# Mutational analysis of a nanobody designed against a Rhodococcus HXXEE domain-containing protein

Target, an HXXEE domain-containing protein from Rhodococcus: MPAPSRVVAWGLFASWLVHDLEESATMPATSRVLASRLAESSSPVARALGERVVTTHRESAVAIALMGTLVATAAARGARTGGRDRFFQAVLAGLHGHVLTHLGASVALRGYSTGVVTAVTVVLPYSLWARRQLRTRGVLVEGNGPYAEGVAVLVPAVLGVHGAARLLRRR

Starting nanobody, numbered sequentially along the chain: QVQLVESGGGLVQPGGRLRLSCAASGFTFAIAIMQWYRQSPGTERELVAAIMLVAGITDYGDSVKGRFTISRDNAKTTVYLEMNSLKPEDTATYYCSAYALPYEYWGRGTQVTVSS

Here is the predicted structure of the unmutated complex.
């Protein structure tokens, strides 16, 4: 019963895109709020970080484009393999688990964090449904392994694309 | 309260067509994953079609691909299943399903009978 593999696989990219568009629109303002709060800290390290966290609309747009290739590749591999591909499952698990980072950021900021609305309303429903579909078909990699792999892929990828976007902006 | 109300089922001759409707309420329609399932007596429930409403991405079971089309009307919060070239093996109870966090919801079903 290999359906509905197209929605499972390409829903990953669609969910990510909707989510990252929210982030692109809101990250510059949200990063300025964080920078302001860090500037008020008694810690010299926190104040130094506050000087570095501001993110521009251009930087966010470049990061979205670069991350889109990674997520599209994961979705394409998922589509070709009926969801069995380990890279697809790692990115799916990572996207699912990263909802917690948005919720945690909202708790820490006592309010809106960039991307939190679509994380809860789009990414979370899709990822729960998609993992359930993979489980019922017997192809889901169970346990914490895919989450660890997802963190190992997505965290460096995010830091790297934002770093690259900042370097390109300097030019 | 969540409601899924299927309609449009009935008796039809082989080669005929039907259009099923699923009117949805009580949840945020635009971000749901809507599905059509069917079940014949003595068989397991079979996925017929799915749509991820936020992106409009659709998929179909192999036995219905090319003959059935899932679509939506967001203003009416309604999902449709256009069934063409119906065969006797399409005879089943058709169920509308909505995945709208935190739960999966099901309609009561509508009967489709394809018989000469």
């Amino acid at each position: 019963m290999p359906a509905p593999s197209r929605v499972v696989a390409w829903g990953l990219f669609a969910s990510w895109l909707v989510h990252d568009l929210e982030e692109s629109a809101t990250m510059p303002a949200t990063s300025r709020v964080l920078a302001s709060r860090l500037a008020e800290s008694s810690s010299p390290v926190a104040r130094a970080l506050g000087e570095r966290v501001v993110t521009t609309h251009r930087e966010s747009a470049v990061a979205i484009a670069l991350m889109g290739t990674l997520v599209a590749t994961a979705a394409a591999r998922g589509a070709r393999t009926g969801g069995r591909d380990r890279f697809f499952q790692a990115v799916l698990a990572g996207l699912h688990g990263h909802v917690l980072t948005h919720l945690g950021a909202s708790v820490a900021l006592r309010g809106y964090s960039t991307g939190v609305v679509t994380a809860v309303t789009v990414v979370l429903p899709y990822s729960l449904w998609a993992r359930r579909q993979l489980r019922t078909r017997g192809v889901l990699v169970e346990g914490n392994g895919p989450y660890a792999e997802g963190v190992a892929v997505l965290v460096p990828a995010v830091l790297g694309v934002h770093g690259a976007a900042r370097l390109l902006r300097r030019r | 309260q969540v409601q899924l109300v299927e309609s449009g089922g009935g008796l039809v001759q082989p080669g005929g067509r039907l259009r099923l409707s699923c009117a949805a309420s009580g949840f945020t329609f635009a971000i749901a994953i809507m599905q059509w399932y069917r079940q014949s007596p003595g068989t397991e429930r079979e996925l017929v079609a799915a749509i991820m409403l936020v992106a409009g991405i659709t998929d179909y079971g192999d036995s219905v691909k090319g003959r059935f089309t899932i679509s939506r009307d967001n203003a009416k919060t309604t999902v449709y299943l256009e069934m063409n070239s119906l065969k006797p093996e399409d005879t089943a109870t058709y169920y509308c399903s909505a995945y709208a966090l935190p739960y999966e919801y099901w309609g009561r079903g509508t009967q489709v009978t394809v018989s000469s």

All structures and binding outcomes described here came from computation, not from experiment.

## 1. D59Q

With D59Q, the nanobody was predicted to bind far more weakly than the starting design, which remained the parent. Asp59 in CDR2 had rested against target Pro4 and Arg6 and hydrogen-bonded to the backbone of Ser5 and Arg6. The mutant could not be placed reliably on the target. A short carboxylate is well suited to accepting backbone hydrogen bonds, and the longer, neutral glutamine probably could not reproduce that fit.

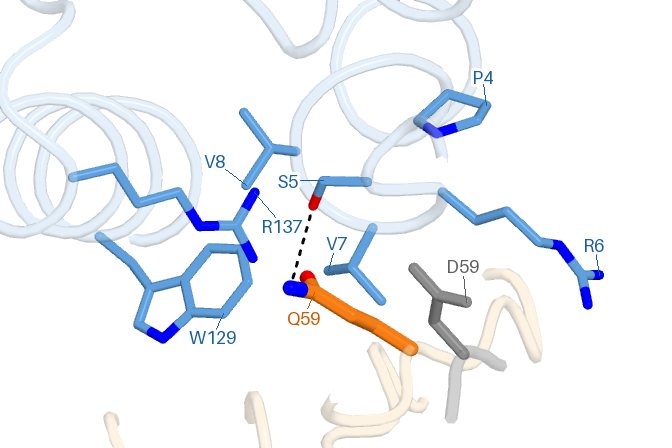
D59Q near target Pro4, Ser5 and Arg6, with the old side chain in gray, the new one in orange and target residues in blue. Throughout, dashed lines are the polar contacts of just the one model drawn; the text follows the consensus of the predictions, so the two can differ.

## 2. I31F+E104R

The predicted effect of I31F+E104R was strongly negative, and the parent was retained. Ile31 in CDR1 had contacted target Thr121, while Glu104 in CDR3 had formed a salt bridge with target Arg132. No credible complex emerged for the variant. The charge reversal may have turned attraction into repulsion, although crowding by phenylalanine could not be excluded.

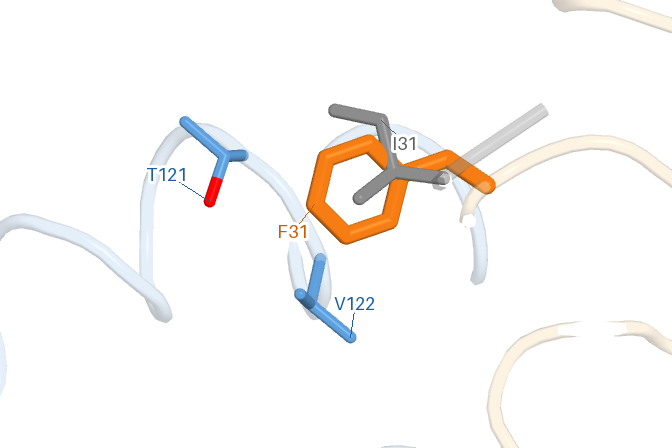
I31F beside target Thr121 and Val122.

## 3. I33Y

I33Y was predicted to weaken binding greatly and was discarded. Ile33 in CDR1 had lain against target Trp129, and tyrosine left the binding mode unresolved. Aromatic rings often pair well with tryptophan, but this site seemed to have room only for a compact side chain.

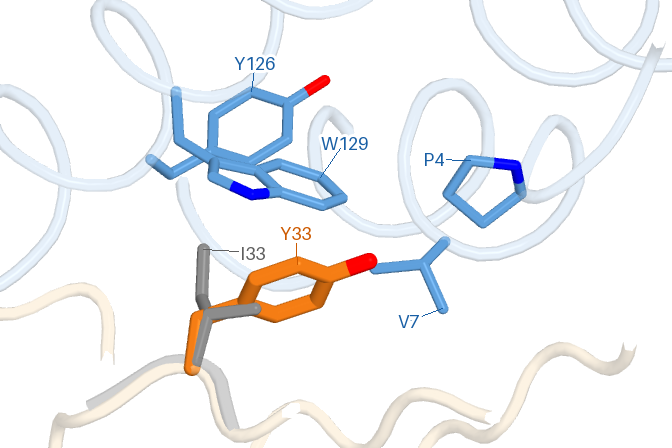
I33Y overlaid on the parent's pose, near target Val7, Tyr126 and Trp129.

## 4. Y99H

The Y99H variant was predicted to bind much more weakly, leaving the parent in place. Tyr99 in CDR3 had covered target Pro125 and Trp129, whereas the histidine mutant found no dependable orientation. The smaller, more polar imidazole was probably a poor partner for these hydrophobic rings.

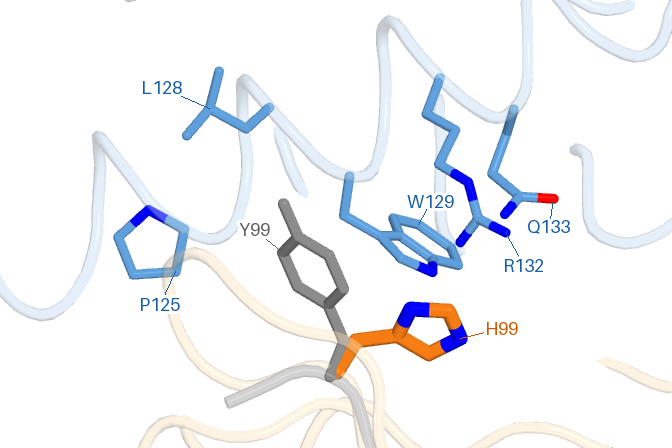
Y99H superimposed on the parent's pose, beside target Pro125 and Trp129.

## 5. Y99F+P102I

Y99F+P102I was predicted to bind more tightly and became the parent. In CDR3, Phe99 kept the tyrosine's contacts with target Pro125 and Trp129 and added Leu128. Pro102 had made no consistent contact, but Ile102 reached target Leu124 and Leu128. Broader nonpolar coverage of this helix plausibly explained the gain, though neither mutation was tested alone.

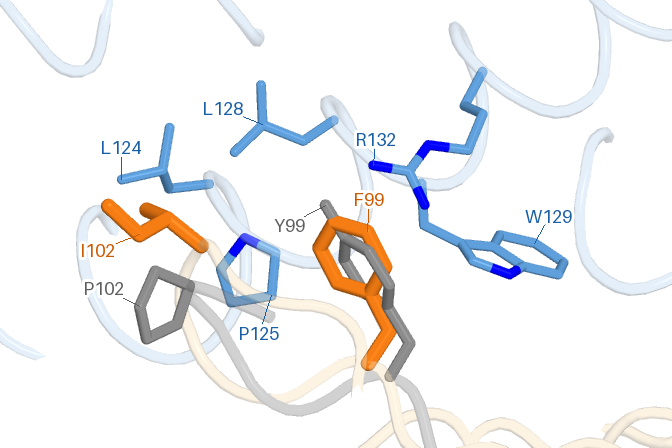
Y99F and P102I with target Leu124, Pro125, Leu128 and Trp129.

## 6. F29L+L101G

For F29L+L101G the predicted effect was positive, and both mutations were carried forward. In CDR1, Phe29 had lacked a stable target contact, and Leu29 only grazed target Thr121. In CDR3, Leu101 had leaned on Thr121 in the parent, whereas Gly101 merely brushed target Pro125 and Leu128.

The larger changes lay elsewhere. Binder Ala32, Met52 and Val54 gained contacts with target Pro125, Ala14 and Val18, respectively, while binder Ile31 left Thr121 and Met52 left Tyr126. Removing bulk may have let the loops settle differently, but the two contributions could not be separated.

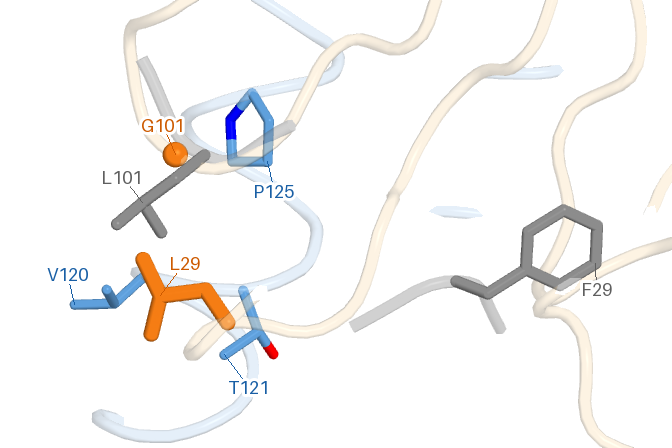
L101G and F29L near target Val120, Thr121 and Pro125.

## 7. M52Q+D59I

M52Q+D59I was predicted to bind far more weakly and was not kept. Within CDR2, Met52 had nestled against target Gly11, Ala14 and Ser15, and Asp59 had held the backbone of Ser5 and Arg6. The variant yielded no trustworthy complex. Isoleucine offers no side-chain hydrogen bonds, and given step 1, losing the aspartate may have sufficed; the cost of a polar residue at 52 remained unknown.

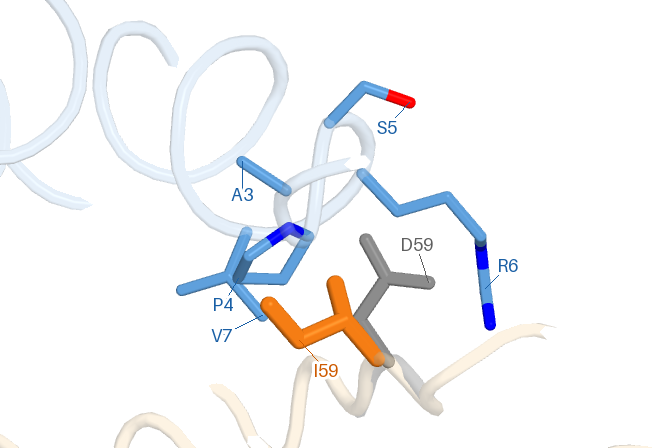
D59I overlaid on the parent's pose, near target Pro4, Ser5 and Arg6.

## 8. I57Q

I57Q had a negative predicted effect, so the parent stood. Ile57 in CDR2 had spanned target Val7 and Trp10, but glutamine kept only Trp10. Binder Met52 also lost target Gly11, and binder Thr58 lost its backbone hydrogen bond to target Arg6. An aliphatic side chain here appeared to help seat the surrounding loop.

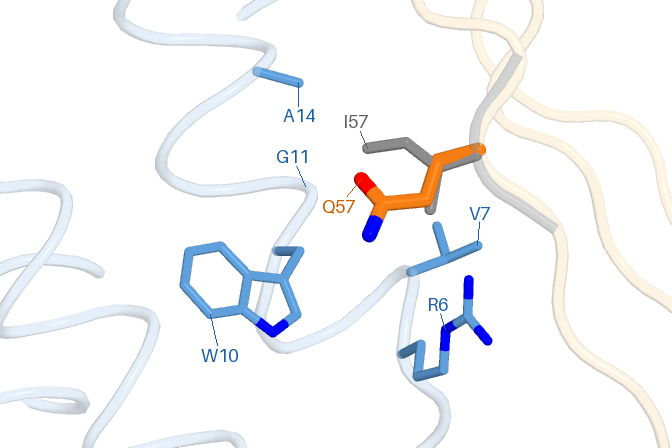
I57Q beside target Arg6, Val7 and Trp10.

## 9. I57K+F99R

Much weaker binding was predicted for I57K+F99R, which was set aside. Binder Ile57 had contacted target Val7 and Trp10, and Phe99 had contacted target Pro125, Leu128 and Trp129. With both replaced, the model settled on no convincing arrangement. Burying positive charges on these nonpolar patches was probably costly, although either mutation might have dominated.

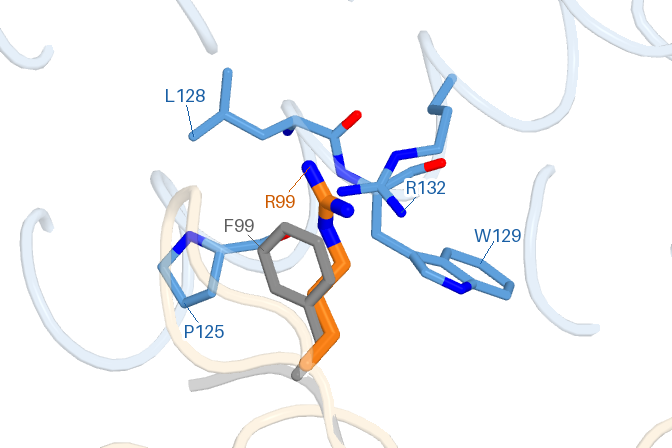
F99R laid onto the parent's pose, among target Pro125, Leu128, Trp129 and Arg132.

## 10. A50P

The A50P mutant was predicted to bind more tightly and replaced the parent. Ala50 in CDR2 had only skimmed target Val7, whereas proline met Pro4, Val7 and Trp129 together. Its compact ring seemed to fill a space between the target's N-terminal segment and the helix bearing Trp129. The gain came despite binder Phe99 losing contact with target Pro125 and Leu128.

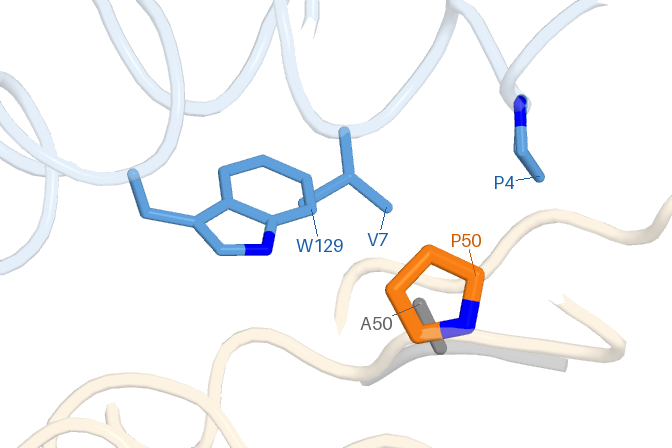
A50P with target Pro4, Val7 and Trp129.

## 11. I57L+I102L

The predicted effect of I57L+I102L was roughly neutral, and the parent was unchanged. Binder Leu57 preserved the contacts with target Val7 and Trp10, while Leu102 kept target Leu124 but lost Leu128. Hydrophobic character appeared to matter more than exact branching at these sites, unless opposing effects had cancelled.

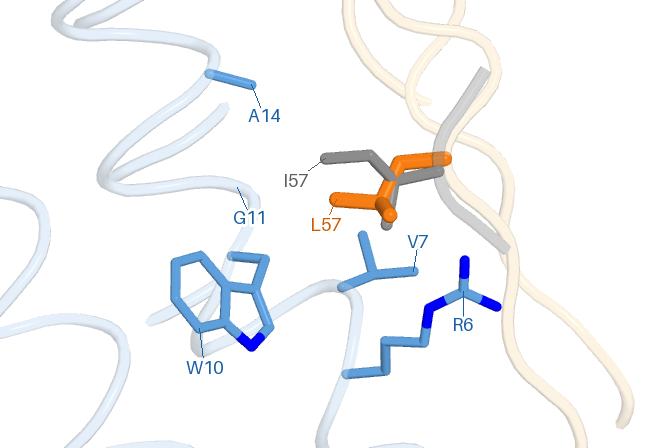
I57L beside target Val7 and Trp10.

## 12. P50E+G101S

P50E+G101S was predicted to bind far more weakly and was dropped. Binder Pro50 had sat among target Pro4, Val7 and Trp129, and Gly101 had lightly touched target Val120, Leu124, Pro125 and Leu128. The variant's position on the target was indeterminate. A carboxylate in the nonpolar space at 50 was a likely cause, but serine's share was not isolated.

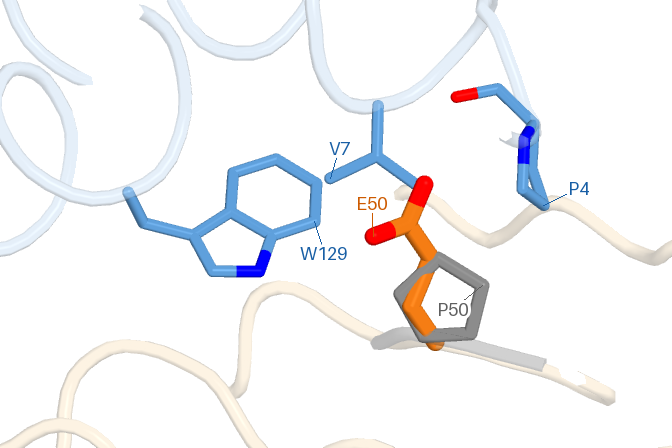
P50E superimposed on the parent's pose, near target Pro4, Val7 and Trp129.

## 13. P50L

For P50L the predicted effect was negative, and proline was retained. Leucine still contacted target Val7 and Trp129 but missed Pro4. Binder Gln35 lost a hydrogen bond to Trp129, and Phe99 moved off target Arg132. Renewed contacts of Phe99 with target Pro125 and Leu128, and of binder Met52 with Tyr126, did not compensate. Position 50 thus seemed to depend on shape as well as hydrophobicity.

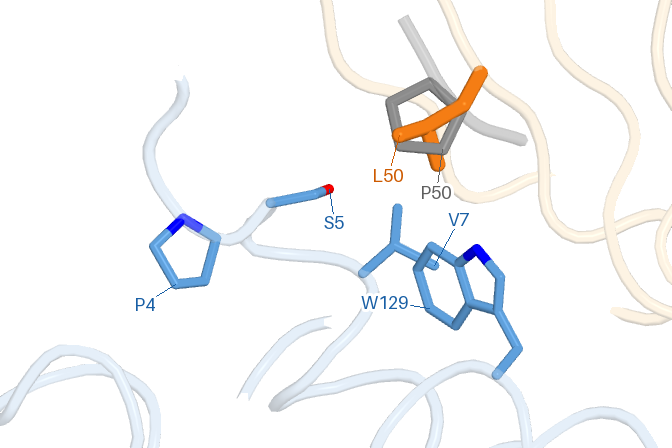
P50L near target Pro4, Val7 and Trp129.

## 14. Q35Y+A100V

Q35Y+A100V was predicted to bind much more weakly, and the parent was kept. Gln35 in CDR1 had hydrogen-bonded to target Trp129, and Ala100 in CDR3 had just reached target Pro125. No reliable complex was obtained. Both mutations added bulk, so crowding or loss of the hydrogen bond could have been responsible.

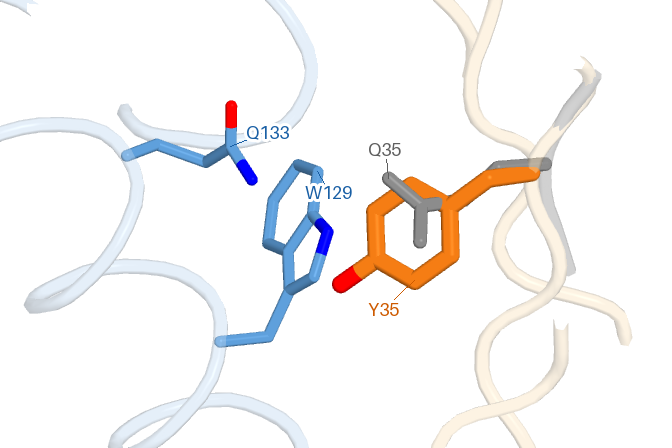
Q35Y overlaid on the parent's pose, beside target Trp129 and Gln133.

## 15. I33V

I33V left predicted binding essentially unchanged and was not adopted. Valine maintained the isoleucine's contact with target Trp129, and binder Met52 regained target Tyr126. Together with step 3, this suggested that the site tolerated slight trimming much better than a large ring.

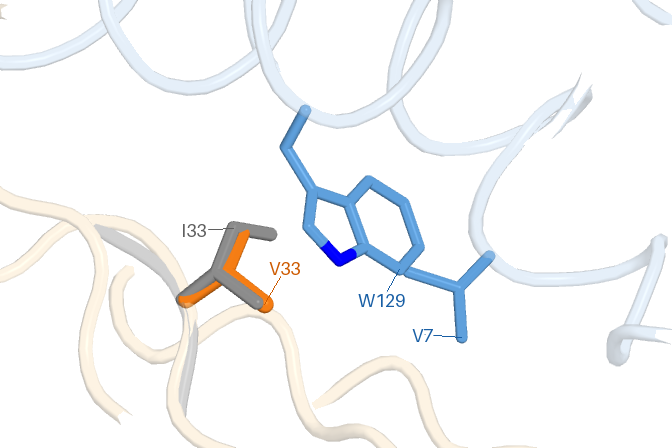
I33V with target Val7 and Trp129.

## 16. D59R+I102R

D59R+I102R had a strongly negative predicted effect and was rejected. Binder Asp59 had hydrogen-bonded to the backbone of target Ser5 and Arg6, and Ile102 had covered target Leu124 and Leu128. The variant could not be positioned with confidence. Placing one arginine beside Arg6 and another against leucines was probably unfavorable, though their separate effects were unknown.

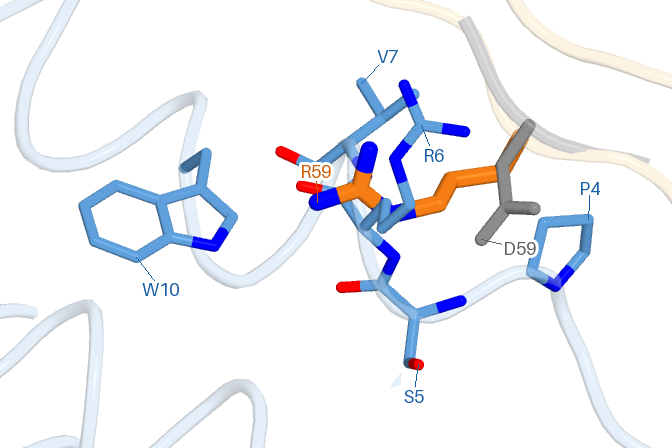
D59R laid onto the parent's pose, near target Pro4, Ser5 and Arg6.

## The resulting design and the target's preferences

The best design, reached at step 10, carried F29L+A50P+Y99F+L101G+P102I. It was predicted to bind far more tightly than the starting nanobody, through a confidently modelled interface.

Final sequence: QVQLVESGGGLVQPGGRLRLSCAASGFTLAIAIMQWYRQSPGTERELVAPIMLVAGITDYGDSVKGRFTISRDNAKTTVYLEMNSLKPEDTATYYCSAFAGIYEYWGRGTQVTVSS

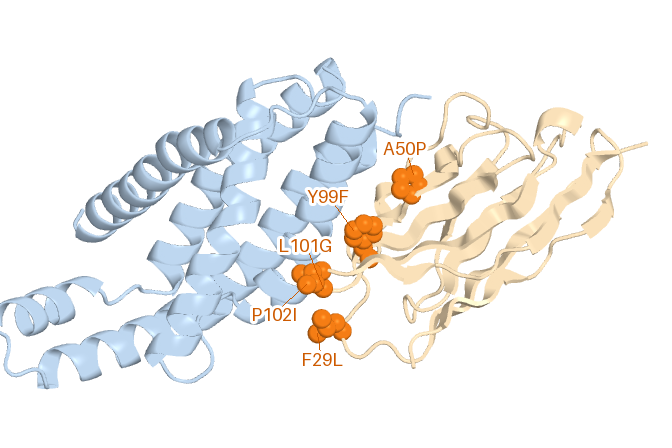
The whole final complex, with the target in pale blue, the binder in pale orange and side chains that differ from the start as orange spheres.

The predictions favored a largely nonpolar surface bridging two regions of the target. Around target Trp129, they favored a compact aliphatic residue at binder position 33, proline at 50 and a hydrophobic aromatic ring at 99, with an aliphatic residue at 102 reaching target Leu124 and Leu128. Along the N-terminal helix, position 57 suited isoleucine or leucine against target Val7 and Trp10, while binder Met52 and Val54 extended the coverage.

A few polar contacts accompanied this packing: binder Asp59 with the backbone of target Ser5 and Arg6, Thr58 with Arg6, Gln35 with Trp129 and Glu104 with Arg132. Only Asp59 was probed alone, and every variant lacking it was predicted to bind far more weakly. The predictions argued against replacing that aspartate, placing a large ring at 33, or introducing polar or charged side chains at 57 and 99. Less directly, from paired mutations, they disfavored charge at 50 and 102 and positive residues facing the target's arginines.